The site on this hydrolase from Actinomycetes poses an awkward chemical problem. Its helices and adjoining loops mix arginines with acidic side chains and offer only scattered hydrophobic patches. A binder has to complement both kinds of charge while finding enough nonpolar surface to bury.

The target sequence is: MVRVLIHHGWTNRRQPDVWHRHLTSSLRQAGHQVIYPQFPSTDNPILAEWQELLIAELGHLKEAGEGETVMIAHSLGCVNWMQAAASGLIDEPVDRLLLVAPADPKLLGDVPGVDLDLKKTATRDAILSSATSITLVGSDGDPWIPDGIDQTFGRHLGIESVVIPGAKHLSLADGWGYWQGVIDWVLDPNADITVR

The starting binder, a nanobody, is: QVQLQESGGGSVQAGGSLRLSCVASGSSRLFNVVDWYRQAPGKQRELVAGIFVGGTTYYGDFVKGRFTISRDNAKNTVYLQMDSLKPEDTAVYYCAALLIPTPRDPYDYWGHGTQVTVSS

Predicted complex (target, then binder):
Amino acid sequence: MVRVLIHHGWTNRRQPDVWHRHLTSSLRQAGHQVIYPQFPSTDNPILAEWQELLIAELGHLKEAGEGETVMIAHSLGCVNWMQAAASGLIDEPVDRLLLVAPADPKLLGDVPGVDLDLKKTATRDAILSSATSITLVGSDGDPWIPDGIDQTFGRHLGIESVVIPGAKHLSLADGWGYWQGVIDWVLDPNADITVR
Amino acid sequence: QVQLQESGGGSVQAGGSLRLSCVASGSSRLFNVVDWYRQAPGKQRELVAGIFVGGTTYYGDFVKGRFTISRDNAKNTVYLQMDSLKPEDTAVYYCAALLIPTPRDPYDYWGHGTQVTVSS
């Protein structure tokens, strides 16, 4: 049994063909517990409201019984998790954290409340302590992280990213509706997450 | 006890090449990340290039393919090959390394720097 929390990104409405939704359905059909909430005001998010829901749903995940806890965040969802950790809001680590295509905070000026500075040691320590294991996945050519995931995030955390070539932002608009690799990875952390 | 020592700096004419080395001593573990930074007089320190223990690299925008970072894990050494050097590359070059034994105790280590001077 795996207990999974899936955090979508900016403008996402959990559309039928997005990989988060296929992942949710596949895991539930296999008998795992999945929390996949719709975050509020997805077109005009306020980070404090997203943090409030994230922490509430994380509480529900931890109450849900036995099994490994897995957090999967995409884009702005990654920033929400990391900033929640840096703010001391994550009181116990999850077992595995998957950060998919995190958005560069410099491009998030229109999202009130974003304040994430990975150059600060306390911020790095908090993020690293938010999970027992952290996996960082991204792609080349992602317009939401023009300097690349390793330069923007990975080098500060000491985590080398896993690269999926040609996936851009791993969004529905980029053609990422089904992702076999992430399904396999949730069930076995040694699986090749890059399989499409 | 952990020490980083840069070498390979010096003076060259524009268009020339230099290879910088960063040798780590005092640690039995490989550094998770090694970065090269540079600082010219009166300027802020800026990222030049970096490399993970697994071999993935990244570069500052001004590099534009002129520099190549690499590592030899057997020697615990990181290299910066600098080609097509320009006068604006004149700076002190520093290596910095990140060693993460546990989430609560990350280590940042810095070398003393090596001067690179590029004359027109």

Residues are numbered sequentially along each chain, not by an antibody convention. Every structure and outcome here is computed; none comes from a binding measurement.

In the starting model, the binder's V33, D35, Y37, L47, F52 and Y58 gather around target R155. In CDR2, T56 hydrogen-bonds to target E160, while in CDR3, D108 forms a salt bridge with target R124. Each candidate is made from, and compared with, the current lead, which at first is this starting design.

## Candidate 1: G54A and T56M

The predicted verdict on G54A with T56M is greatly reduced binding. In the lead's CDR2, G54 grazes target E160 and T56 hydrogen-bonds to it; the variant has no reliable pose. Methionine cannot replace the threonine hydroxyl, and alanine may crowd the loop, but their effects cannot be separated. Neither is kept.

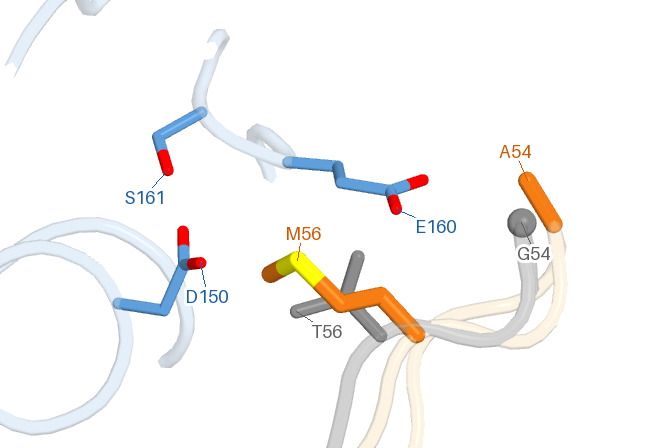
G54A and T56M near target D150, E160 and S161, with old side chains in gray, new ones in orange and target residues in blue. Only one of the repeated predictions is pictured each time, with dashes for its possible hydrogen bonds; the text counts only contacts that most of the models share.

## Candidate 2: F52Y

In the F52Y variant, the modelled association with the target is far weaker than in the current lead. F52 of CDR2 lies against target D150, G154, R155, I159 and E160, and with tyrosine no convincing complex emerges. Only a hydroxyl has been added, which suggests a snug seat with no room or partner for it. Phenylalanine stays.

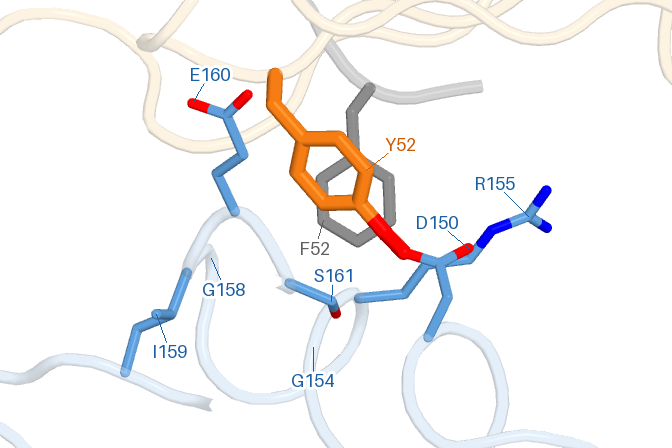
F52Y beside target D150, G154, R155, I159 and E160.

## Candidate 3: P106A

Relative to the current lead, P106A seems in the model to favor complex formation strongly. The CDR3 proline rests against target D125, whereas the alanine meets R124, and binder L98 now reaches R124 too. Removing the proline ring probably lets the loop settle against the arginine's hydrocarbon stem. This candidate becomes the lead.

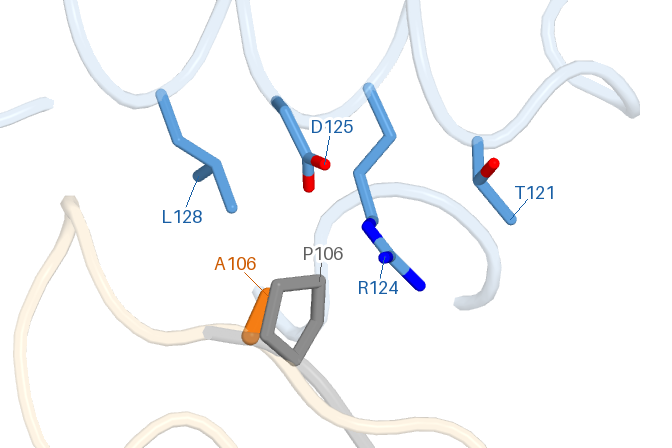
P106A with target T121, R124, D125 and L128.

## Candidate 4: T56D and D108V

Against the current lead, T56D with D108V is predicted to make a much poorer binder. T56 hydrogen-bonds to target E160 and D108 pairs with target R124, but the variant cannot be placed with confidence. Aspartate would bring a negative charge up to E160, and valine cannot form a salt bridge. Either could be responsible, and both are dropped.

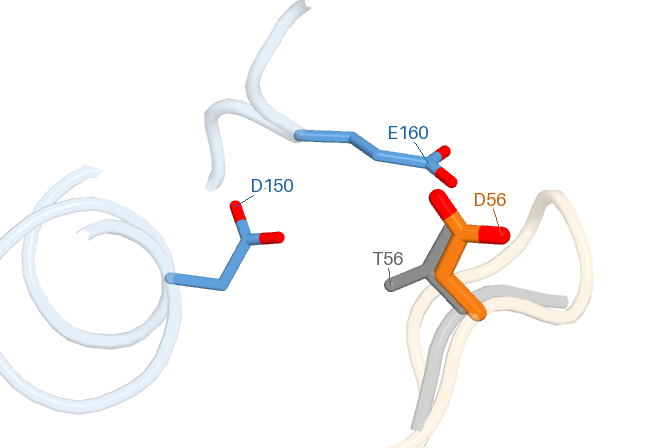
T56D near target D150 and E160, with the variant laid onto the earlier design's pose.

## Candidate 5: Y59H and D108Y

It would seem from the prediction that Y59H with D108Y leaves affinity lower. Position 59 in CDR2 only brushes target Q151, before and after. Y108, however, trades the salt bridge with target R124 for a glancing contact, and binder L98 loses its hold on that arginine. The missing charge is the likelier cause, though it is not isolated. The lead stands.

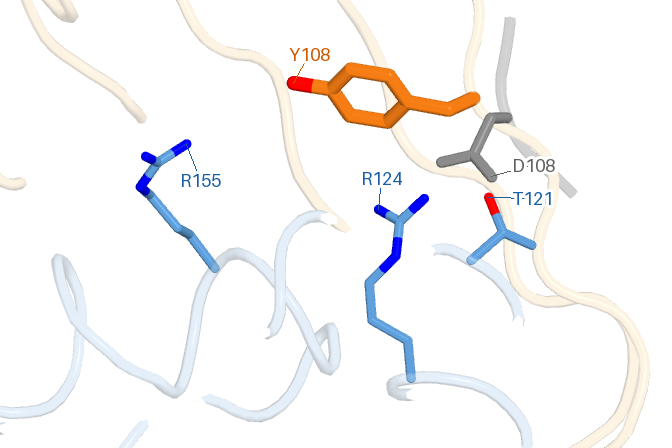
D108Y with target T121, R124 and R155.

## Candidate 6: V53L and I100V

Here V53L and I100V are examined together, and predicted binding is enhanced. Position 53 in CDR2 has no persistent target contact with either side chain. Position 100 in CDR3 skims target L128, L157 and G158 both before and after losing a methyl group. The contacts do not explain the gain. Both mutations join P106A in the lead.

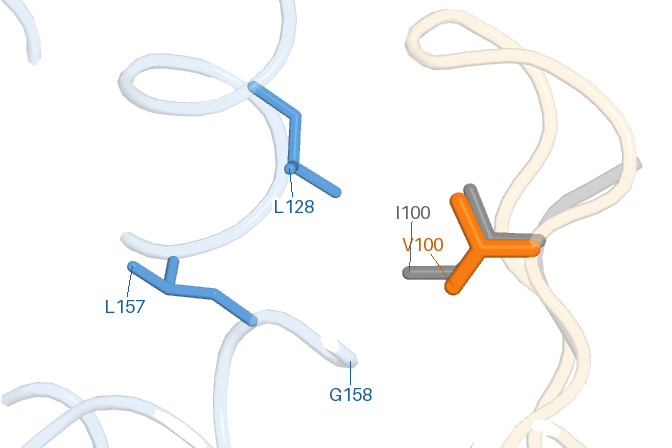
I100V near target L128, L157 and G158.

## Candidate 7: Y58W and V100I

The computed verdict on Y58W with V100I is sharply reduced binding. In CDR2, tryptophan lies against target Q151 and R155 just as tyrosine does. The restored I100 presses on target G158, as does binder F52, so added contact is no guarantee of a better fit. Since earlier leads carry I100, I suspect the bulkier indole, but the pairing leaves that unproven. Neither is retained.

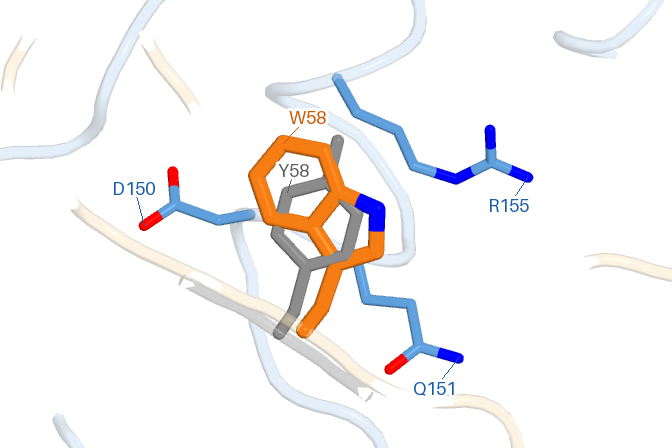
Y58W beside target D150, Q151 and R155.

## Candidate 8: N32S and R104L

In the variant carrying N32S and R104L, predicted binding is weaker than in the current lead. N32 of CDR1 sits against target G158, which the shorter serine scarcely reaches. In CDR3, R104 skirts target P93 and S129, while leucine makes firmer contact with S129. That small polar partner may offer leucine little reward, though either mutation could account for the loss. The lead is unchanged.

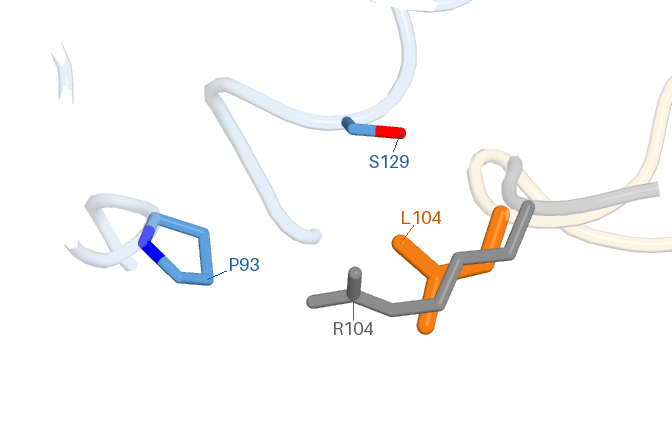
R104L near target P93 and S129.

## Candidate 9: Y58R

Relative to the current lead, Y58R appears in the model to disfavor complex formation heavily. Y58 covers target Q151 and R155, and with arginine there is no trustworthy pose. An aromatic face suits an arginine neighbor, whereas a second positive charge may repel it. Taken with the tryptophan result, this suggests that both size and chemistry matter. Tyrosine stays.

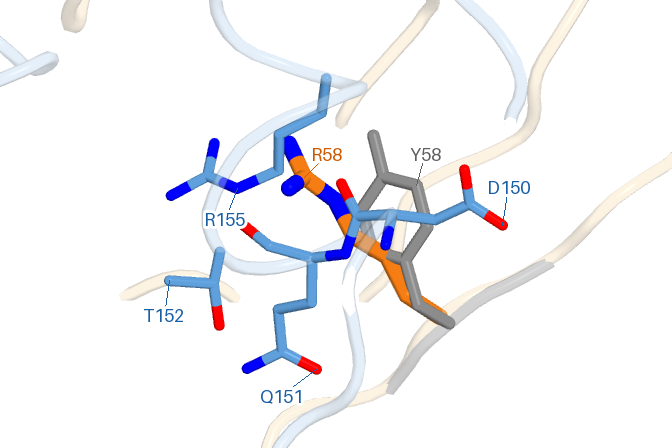
Y58R near target D150, Q151 and R155, with the variant laid onto the earlier design's pose.

## Candidate 10: G54H

Against the current lead, G54H is predicted to leave a far poorer binder. By now the G54 backbone hydrogen-bonds to target E160, and the histidine variant finds no dependable binding mode. The loop may need glycine's conformational freedom or simply its lack of a side chain, and either reading also fits the earlier alanine variant. Glycine is retained.

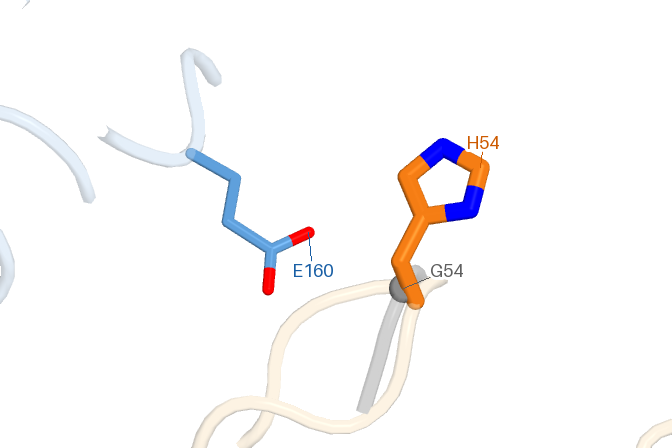
G54H beside target E160, with the variant laid onto the earlier design's pose.

## Candidate 11: F52S and P103L

It would seem that F52S with P103L leaves computed affinity much lower. F52 fills its seat between target D150, G154, R155, I159 and E160, while P103 in CDR3 lightly touches target L128, S129, A131 and T132. The variant's placement is uncertain. Serine would leave the aromatic seat largely empty, which could suffice, although losing the proline may contribute. Both are discarded.

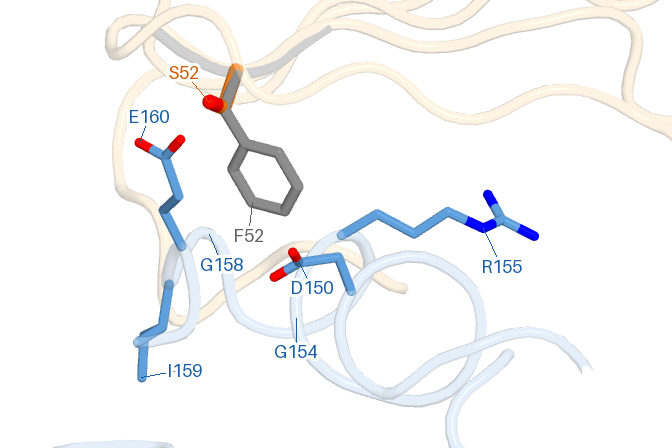
F52S near target D150, G154, R155, I159 and E160, with the variant laid onto the earlier design's pose.

## Candidate 12: F52M and T56S

Here the mutations are F52M and T56S, and modelled binding is greatly diminished. In the lead, F52 occupies the same seat and T56 holds target E160 through both backbone and side chain. No credible complex forms with the substitutions. Methionine keeps the hydrophobicity but loses the flat ring, and serine keeps the hydroxyl but loses the methyl. Shape probably matters at one or both positions, and the lead stays.

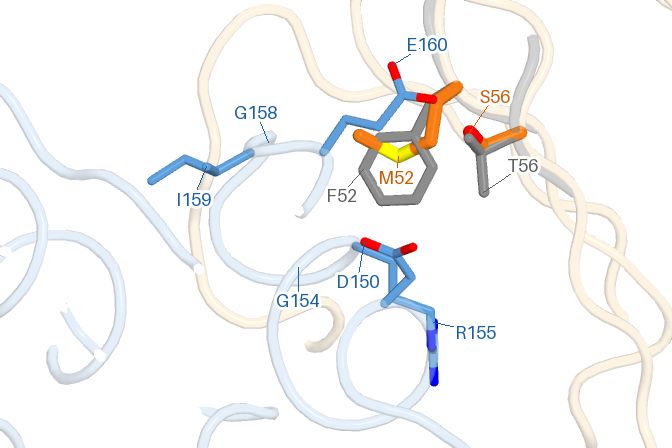
F52M and T56S near target D150, G154, R155, I159 and E160, with the variant laid onto the earlier design's pose.

## Candidate 13: N32Y

The verdict on N32Y is a steep fall in predicted binding. N32 rests against target G158, but the variant adopts a different pose, in which Y32 lies against target P143 and hydrogen-bonds to its backbone. The ring may be too large for the original arrangement. With serine reaching G158 only marginally, asparagine looks well sized, and it stays.

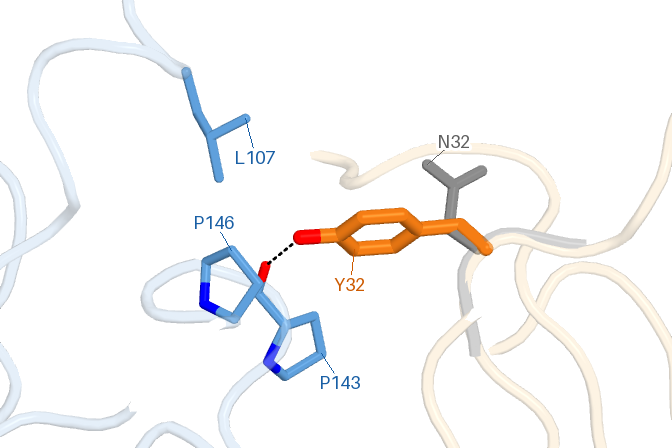
N32Y near target L107, P143 and P146, with the old binder laid onto the new pose.

## Candidate 14: G55R

In the G55R variant, the computed association is much weaker than in the current lead. G55 of CDR2 makes only slight contact with target E160. Arginine might seem a natural partner for that glutamate, yet no well-defined complex results. Replacing glycine may distort the turn that presents G54 and T56 to E160. The mutation is dropped.

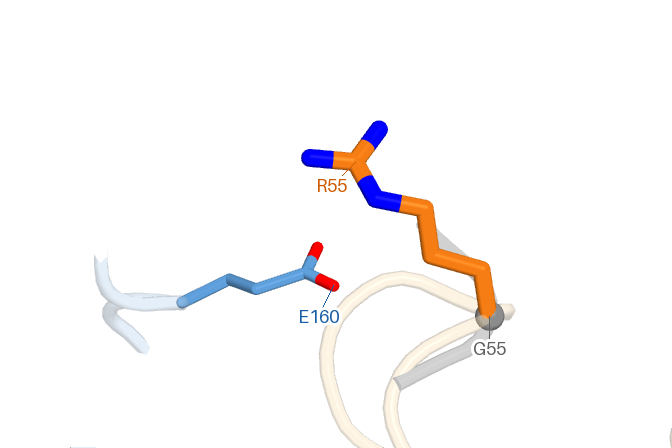
G55R beside target E160, with the variant laid onto the earlier design's pose.

## Candidate 15: F31P and Y107H

Relative to the current lead, F31P with Y107H is predicted to favor complex formation. Neither position 31 in CDR1 nor position 107 in CDR3 holds a lasting target contact, before or after. Binder P103, however, now settles against target L128. An indirect change in loop shape is plausible, but cannot be assigned to either mutation. Both are carried forward.

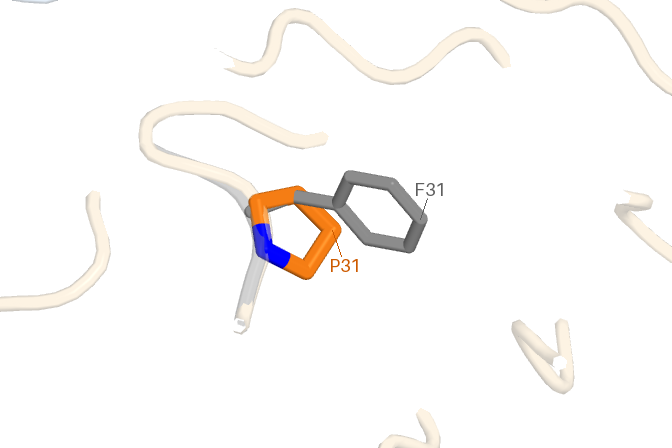
F31P, with no target residue close enough to be drawn.

## What this target wants

The best design overall is candidate 15, which carries F31P, V53L, I100V, P106A and Y107H. It is predicted to bind far better than the start, with a confidently modelled interface.

Its sequence is: QVQLQESGGGSVQAGGSLRLSCVASGSSRLPNVVDWYRQAPGKQRELVAGIFLGGTTYYGDFVKGRFTISRDNAKNTVYLQMDSLKPEDTAVYYCAALLVPTPRDAHDYWGHGTQVTVSS

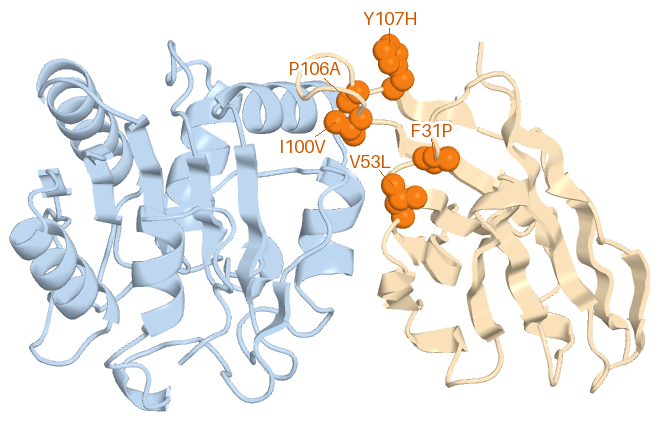
The final complex, with the target in pale blue, the binder in pale orange and side chains that differ from the start as orange spheres.

The predictions favor a binder that surrounds target R155. D35 supplies a salt bridge, Y37 a hydrogen bond, and V33 and L47 nonpolar contact, although these positions were never varied. Beside them, the preference is for phenylalanine at 52, tyrosine at 58 and a medium-sized residue such as asparagine at 32. Target E160 is best served by the compact G54, G55, T56 turn and its hydrogen bonds.

At target R124, the models favor an acidic residue at binder position 108, flanked by L98 and a small alanine at 106, with P103 against target L128 nearby. Binder D61 remains close to the like-charged target D147, an untested possible liability.

The changes to avoid are side chains on the CDR2 glycines, extra bulk at 32 or 52, positive charge at 58, and probably any loss of the threonine at 56 or the acid at 108. The predicted gains come instead from leaving that core alone and adjusting the loop residues around it.